# Side-chain preferences of a minibinder against a bacterial phosphatase

A glutamate projects from a helix of this bacterial phosphatase and meets both helices of a 63-residue minibinder. Around it, the site combines aspartate-rich loops, a partly nonpolar helical face, and a further helix bearing a histidine and an arginine.

Target sequence: MQNGLIDFGQPQGCLKFYAESLNMNILFVCSRNQWRSPTAEHVFRNRQSISVRSAGTSPNAKRTVSIKDILWADQIMVMEHKHRNRLQAMFPRALQHKTILVLDIPDDYQYMDEELVGILKQCVEPHLP

Starting binder sequence: VQNRSAADRENLRFQLSVVRPRLEDAQRAYANSGGDSGALRAEKRKRIERLTTHAQRAERKLQ

Computed backbone of the complex, before any changes:
């Protein structure tokens, strides 16, 4: 099965255009990657045109943020200002030209709390394609 | 005391625009909860408490 769609020879950078228009990489960050950022990842993981990851800034987090996450992300959304400050200290060069959005969601919500889910949908949606 | 950027302050105002209506809704839901179980009314009170804390944190950051 070589080419079921012969005109899939869309040669003028269609693959690059599809990648840019079909997929924005979003990294959600909190401290421990236990409640807030995993909830955000779950809420948005099936949304069209985006890919999502979550991570924590703490060395003891369930998944600690890495340089690979920073480089992968087109948009970084953190739960609090302290998370932005921590990322900027950890990855100053990789973040030099990246914007970090602070959602200002306090550590008062457990995983998949209905209020947290609703707030995330309202706060994140305007920033999605 | 950190000098927040204009973008940071705008994001905080946006967060308040999301949280304050939710707090008002939570307050109305609790005010109307006379027919609910004690457990459900307790859950509605906890919702108010969390949203209040959330709004107060954002308001302090805008100082």
């Amino acid at each position: 099965m070589q080419n079921g769609l012969i005109d899939f020879g869309q040669p003028q950078g269609c693959l690059k255009f599809y990648a840019e228009s079909l997929n924005m990489n979003i990294l959600f960050v909190c401290s421990r990657n236990q409640w807030r950022s995993p909830t955000a990842e779950h809420v948005f993981r099936n949304r069209q045109s985006i890919s999502v990851r979550s991570a924590g800034t703490s060395p003891n987090a369930k998944r600690t943020v890495s340089i690979k996450d920073i480089l992968w992300a087109d948009q970084i959304m953190v739960m609090e200002h302290k998370h932005r400050n921590r990322l900027q200290a950890m990855f100053p060069r990789a973040l030099q030209h990246k914007t970090i959005l602070v959602l200002d969601i306090p550590d008062d919500y457990q995983y998949m709390d209905e209020e947290l889910v609703g707030i995330l949908k309202q706060c994140v949606e305007p920033h999605l394609p | 005391v950190q000098n927040r950027s204009a973008a940071d302050r705008e994001n905080l105002r946006f967060q308040l625009s999301v949280v304050r209506p939710r707090l008002e809704d939570a307050q109305r839901a609790y005010a109307n909860s006379g027919g609910d179980s004690g457990a459900l009314r307790a859950e509605k009170r906890k919702r108010i408490e969390r949203l209040t804390t959330h709004a107060q944190r954002a308001e302090r950051k805008l100082q």

The glutamate is Glu115. All target residues discussed are numbered 80 or higher, and lower numbers belong to the binder. Every structure and outcome here is a computed prediction, untested by experiment. Each trial makes one mutation in the reference, meaning the best design so far, and is compared with it.

## The middle of helix 1

In trial 1, Gln15→Leu gives a large predicted gain over the starting design. The glutamine hydrogen-bonds to the backbone of target Leu103 and lies against Leu103, Asp104 and Cys123, whereas leucine keeps only the Asp104 contact. Elsewhere, binder Asp8 gains a hydrogen bond to His81 and Arg50 gains one to the Asp108 backbone, while His54 leaves Ile119. A nonpolar side chain may cost less to bury here, or may let the helices settle more favorably. Leu15 is carried forward.

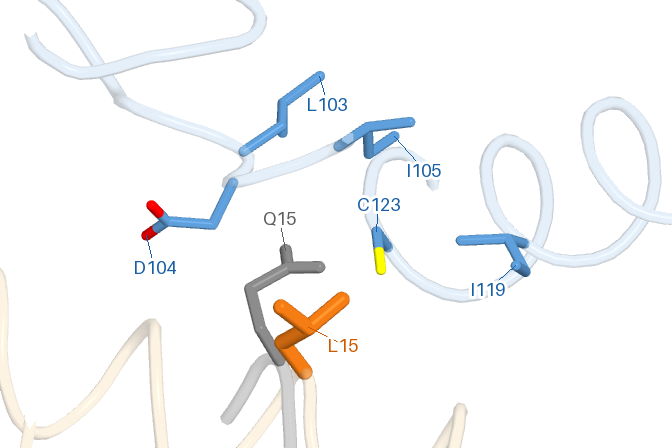
Gln15→Leu, with the old side chain in gray, the new one in orange, and target Leu103, Asp104, Ile105, Ile119 and Cys123 in blue. These views use one predicted model apiece and draw its polar contacts as dashes; some don't hold up in repeat predictions, and the text doesn't count them.

## Helix 2 and the start of helix 1

Trial 2 introduces Ala58→Ile, and the modelled interface deteriorates sharply. Neither residue makes a lasting contact with the target, so the effect is probably indirect. Binder Leu15 and His54 gain some packing, but Arg4 and Asp8 lose their hydrogen bonds to His81, and Asp8 loses its salt bridge with Arg84. The bulkier side chain may disturb the seating of that end of the binder.

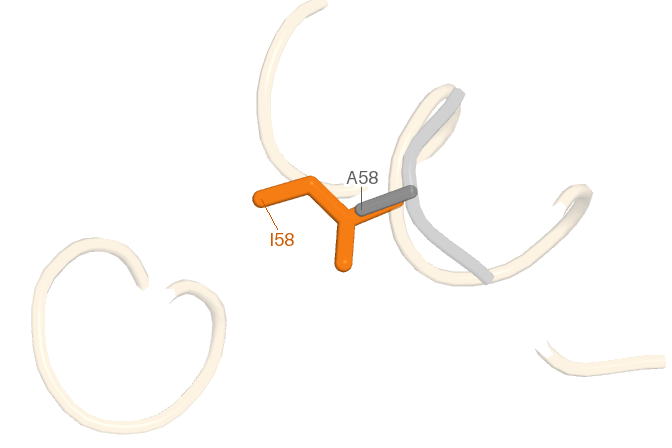
Ala58→Ile, with no target residue near enough to be drawn.

With Leu51→Lys, trial 3 yields a much poorer predicted binder. Leucine, in helix 2, rests against target Glu115. Although lysine offers a complementary charge, the variant cannot be placed reliably on the target, so no new contacts are available to explain the result.

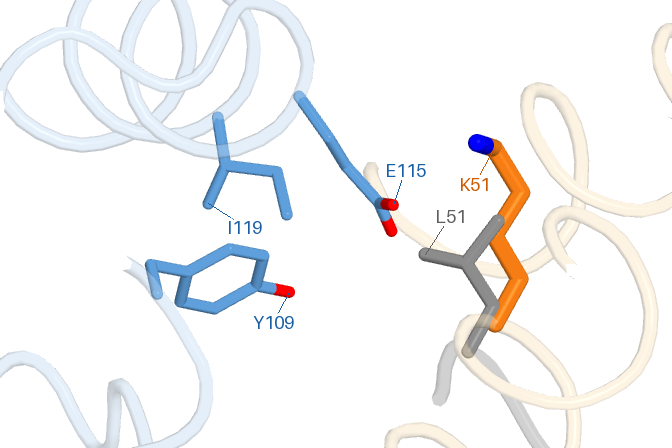
Leu51→Lys beside target Tyr109, Glu115 and Ile119.

Asp8→Ala, in trial 4, is predicted to destabilize the complex greatly. From early in helix 1, the aspartate hydrogen-bonds to target His81 and forms a salt bridge with Arg84. Alanine has no carboxylate and makes no persistent contact, which suggests that this basic corner of an otherwise acidic site needs an acidic partner.

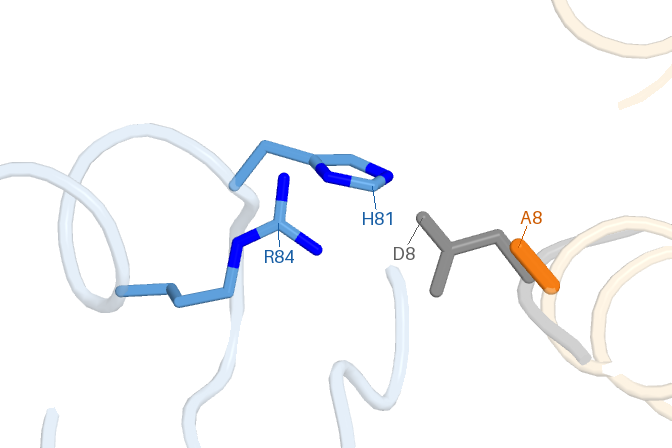
Asp8→Ala with target His81 and Arg84.

In trial 5, Arg47→Gly brings a large predicted loss. The arginine lies along target Glu115 and pairs with its charge, whereas the glycine variant has no dependable modelled position. Removing the salt bridge is a likely cause, although the flexibility of glycine may also weaken helix 2.

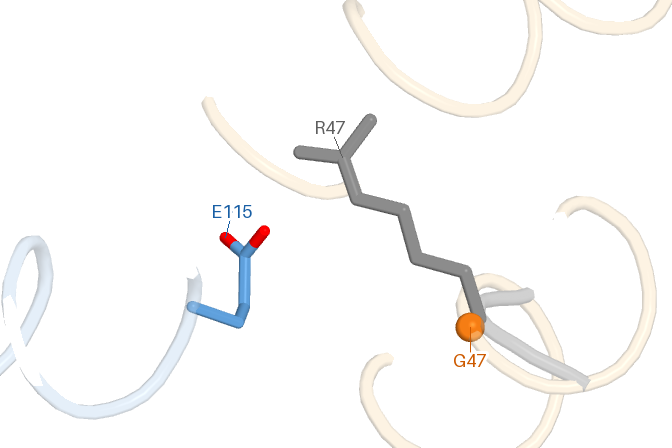
Arg47→Gly with target Glu115.

Trial 6 makes Thr53→Arg, and the modelled interface improves. Threonine does not consistently reach the target from helix 2, but the longer arginine forms a salt bridge with Asp108. Binder His54 also gains packing against Tyr109, and Arg57 pairs with Asp104. Added positive charge appears to suit this acidic loop, and Arg53 joins Leu15 in the reference.

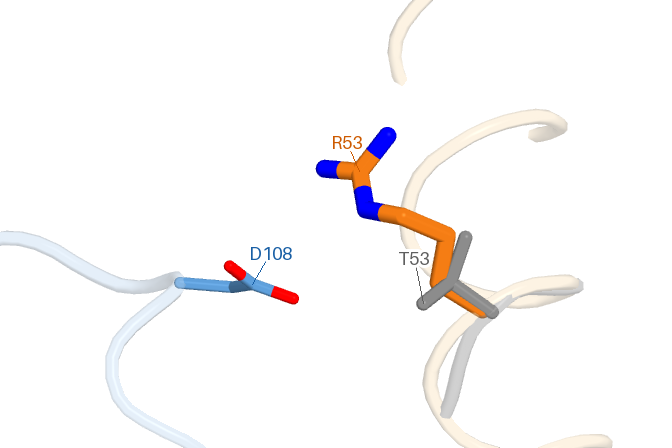
Thr53→Arg with target Asp108.

## Along the target helix from Glu115 to Pro126

The Phe14→Asn variant of trial 7 is predicted to bind worse. The phenyl ring, on helix 1, covers target Cys123 and Pro126, while the smaller, polar asparagine holds no regular contact. Binder Arg22 also loses a hydrogen bond to the Gly118 backbone. This nonpolar patch seems to favor a large hydrophobic partner.

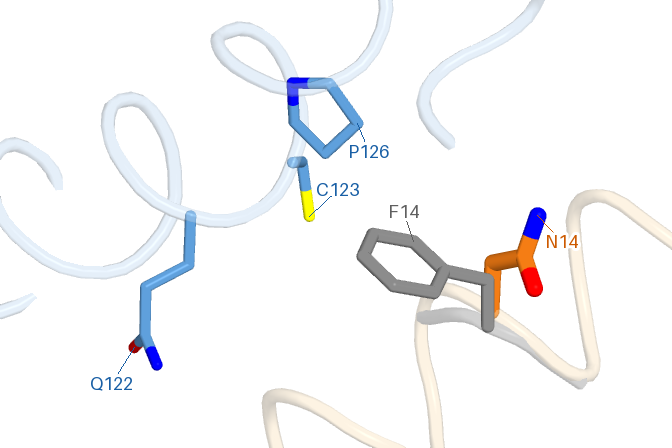
Phe14→Asn near target Gln122, Cys123 and Pro126.

Leu51→His, in trial 8, makes a far poorer predicted binder. Histidine preserves the packing against target Glu115 and adds a hydrogen bond to it, and binder Lys61 gains contact with Asp104. However, His54 loses both its hydrogen bond and its packing with Tyr109. Disturbing this neighbor may cost more than the new bond returns.

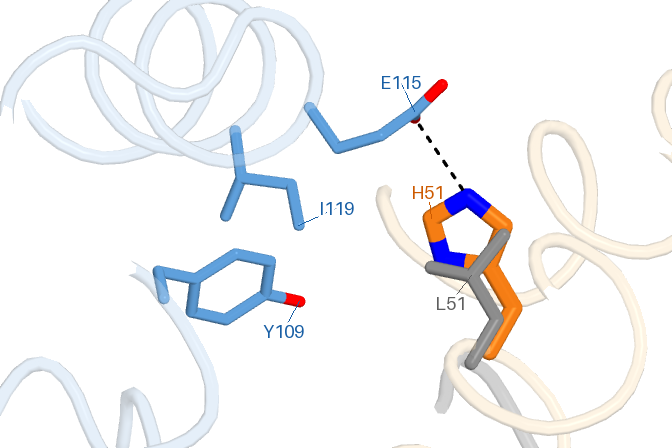
Leu51→His with target Tyr109, Glu115 and Ile119.

Trial 9 repeats Leu51→Lys, now on the reference containing Arg53, and the predicted loss is again large. This time lysine lies against target Glu115 and forms a salt bridge with it, but binder Arg47 loses its own bridge to that residue, and His54 again parts from Tyr109. Together, the variants at position 51 suggest that nonpolar leucine supports the surrounding polar contacts better than a side chain that bonds to Glu115 itself.

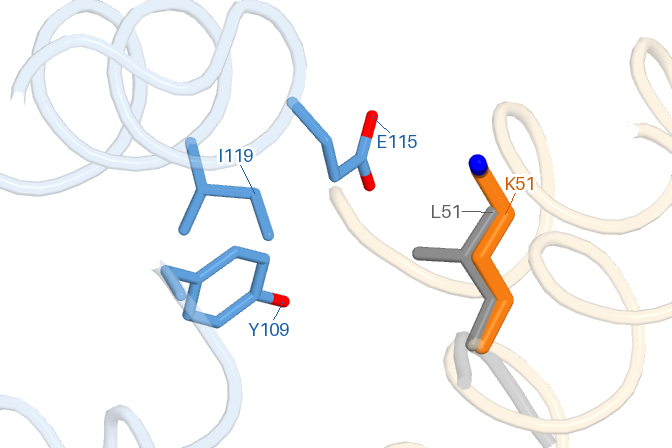
Leu51→Lys in trial 9, with target Tyr109, Glu115 and Ile119.

In trial 10, Val18→Ile leaves predicted binding about the same. Both side chains sit on helix 1 against target Ile119, Gln122 and Cys123. The patch apparently accommodates an extra methylene group without benefiting from it, and the reference keeps valine.

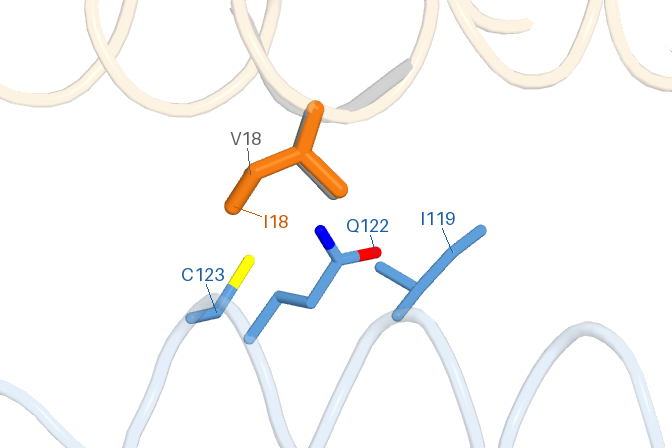
Val18→Ile with target Ile119, Gln122 and Cys123.

Arg22→Ser, the mutation of trial 11, is predicted to destabilize the complex severely. From helix 1, arginine stretches across target Gly118 and Ile119, hydrogen-bonds to Gln122 and the Gly118 backbone, and forms a salt bridge with Glu115. The short serine retains none of this. Binder Val19 now touches Ile119, but Arg50 loses its backbone hydrogen bond to Asp108 and Arg57 its bridge to Asp104. Both reach and charge probably matter at position 22.

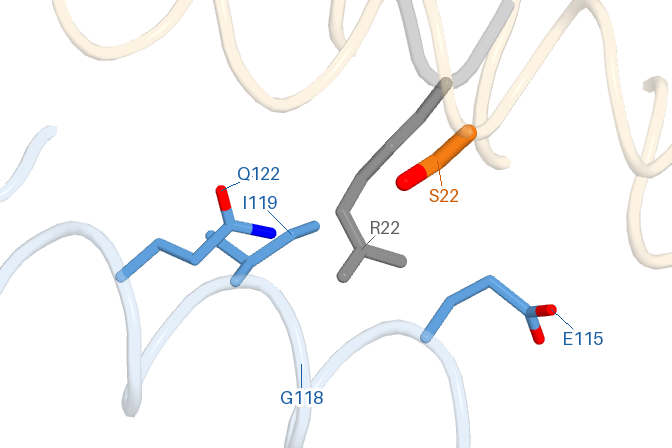
Arg22→Ser with target Glu115, Gly118, Ile119 and Gln122.

## Around target His81 and Asp104

Trial 12 introduces Arg4→Tyr in the binder's N-terminal loop, giving a better predicted binder. The arginine's hydrogen bond to target His81 gives way to tyrosine packing against that histidine. Binder Asp8 also loses its hydrogen bond to His81, while Lys61 gains one and settles against Asp104. An aromatic ring may suit this spot better than a positive charge, given the nearby target Arg84. Tyr4 is carried forward.

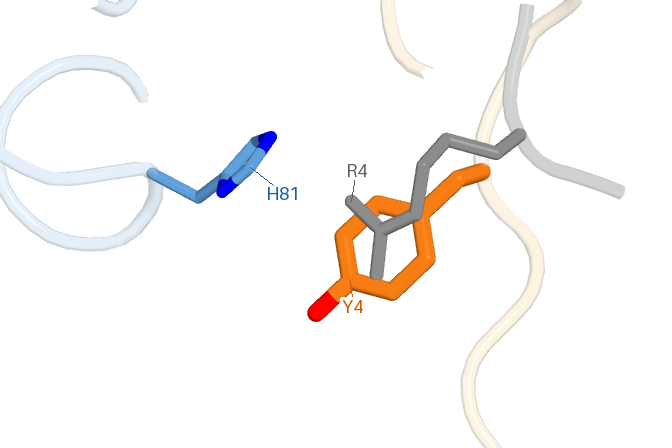
Arg4→Tyr with target His81.

With Leu12→Asp in trial 13, predicted binding is essentially unchanged. Both residues contact target Asp104 from helix 1, and aspartate places a negative charge next to it. The contacts do not explain why the expected repulsion carries no clear penalty. Leucine stays in the reference.

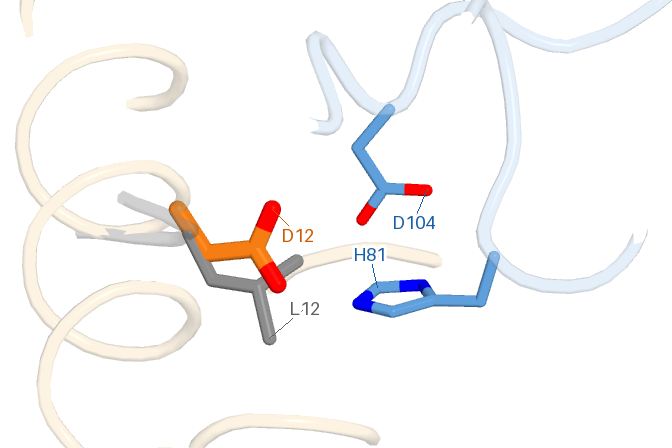
Leu12→Asp with target His81 and Asp104.

## The target's acidic loop and adjoining helix

In trial 14, Arg50→Phe is predicted to bind far worse. From helix 2, arginine forms a salt bridge with target Asp113, hydrogen-bonds to the Asp108 backbone, and rests against Asp108 and Tyr109. The placement of the variant is too uncertain to assign contacts, but a phenyl ring can supply neither polar interaction, which plausibly accounts for the loss.

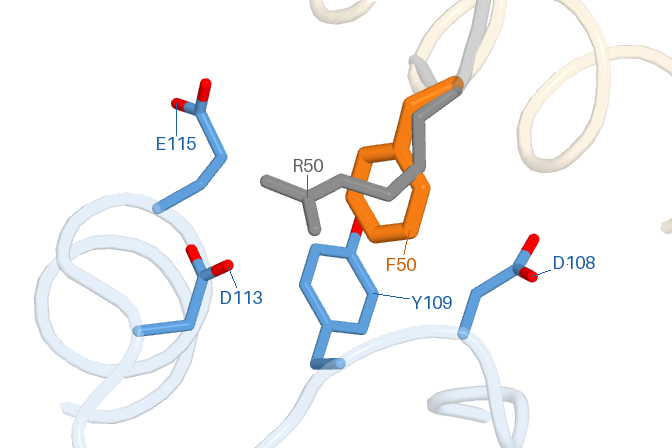
Arg50→Phe, with the variant superimposed on the reference pose beside target Asp108, Tyr109, Asp113 and Glu115.

After Arg22→Phe in trial 15, the modelled interface deteriorates greatly. Phenylalanine still covers target Gly118 and Ile119, but lacks the salt bridge to Glu115 and the hydrogen bond to Gln122. Binder Arg50 picks up a bridge to Glu115, and Lys61 loses its bond to His81. Taken with the serine variant, this implies that bulk alone cannot replace the charged, hydrogen-bonding tip of arginine.

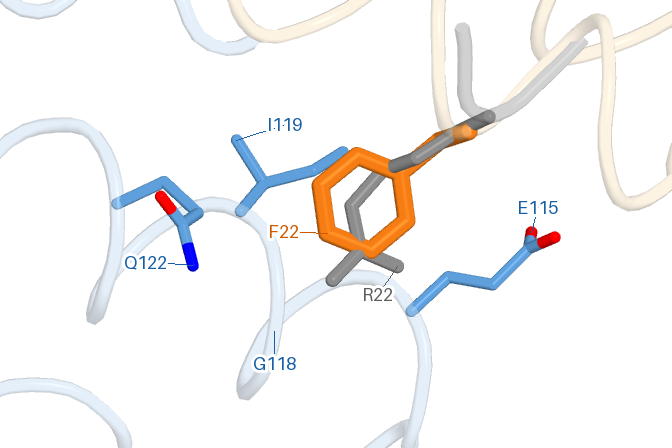
Arg22→Phe with target Glu115, Gly118, Ile119 and Gln122.

Arg50→Tyr, in trial 16, produces a large predicted loss. The arginine's links to target Asp108 and Asp113 disappear, and tyrosine instead hydrogen-bonds to Tyr109 and lies against Pro106 and Ile119. The binder shifts as a whole: Leu15 moves from Asp104 to Ile119, Arg22 gains packing against Glu115, and Phe14 and Val18 leave Cys123. Neither aromatic residue seems able to anchor the acidic loop as arginine does.

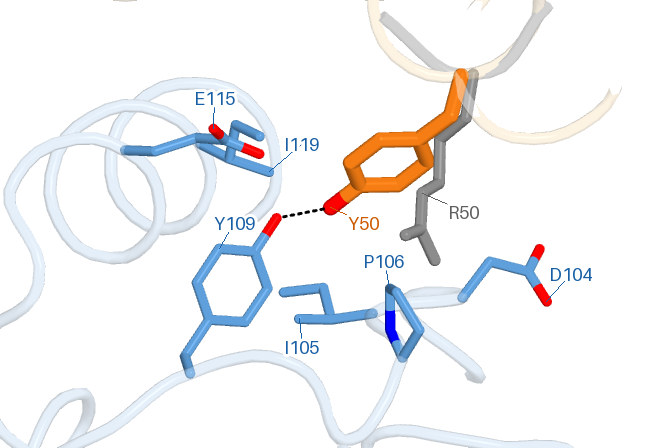
Arg50→Tyr, with the reference binder superimposed on the new pose, near target Asp104, Ile105, Pro106, Tyr109, Glu115 and Ile119.

In trial 17, Leu15→Thr gives a poorer predicted binder. Threonine trades the packing against target Asp104 for a hydrogen bond to the Leu103 backbone, like the one glutamine makes. Binder His54 gains contact with Ile119, but Arg50 loses its hold on Asp108 and Lys61 its bond to His81. Both polar residues at position 15 rank below leucine, perhaps because this backbone bond comes at the expense of contacts elsewhere.

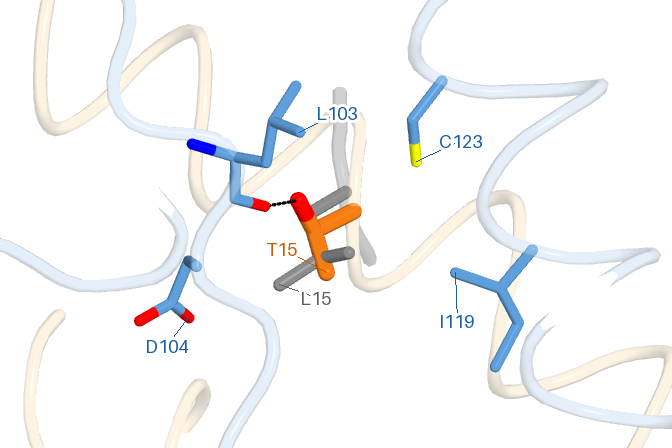
Leu15→Thr with target Leu103, Asp104, Ile119 and Cys123.

## The whole interface

The best design is that of trial 12, which combines Gln15→Leu, Thr53→Arg and Arg4→Tyr. It is predicted to bind far better than the starting design, and its interface is modelled with confidence.

Final binder sequence: VQNYSAADRENLRFLLSVVRPRLEDAQRAYANSGGDSGALRAEKRKRIERLTRHAQRAERKLQ

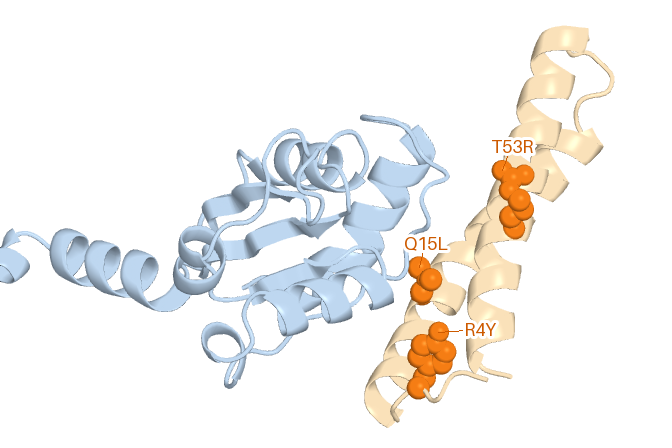
The final complex, with the target in pale blue, the binder in pale orange, and side chains that differ from the start as orange spheres.

The predictions favor a binder that meets the target's acidic residues with arginines: Arg22 and Arg47 at Glu115, Arg50 at Asp113 and the Asp108 backbone, and Arg53 at the Asp108 side chain. Near target His81 and Arg84, they favor an aromatic residue at position 4 and an acidic one at position 8. Nonpolar side chains complete the interface, with leucine at 15 and 51 and phenylalanine at 14. Position 18 accepts valine or isoleucine, and position 12 leucine or aspartate. Binder Asn11, His54, Arg57 and Lys61 also contact the target, but no trial tests them.

The predictions disfavor shortening Asp8, Arg22 or Arg47, putting aromatic rings at 22 or 50, and enlarging Ala58 to isoleucine. They also argue against polar replacements at 14, 15 and 51, even where these offer a new hydrogen bond or salt bridge to the target.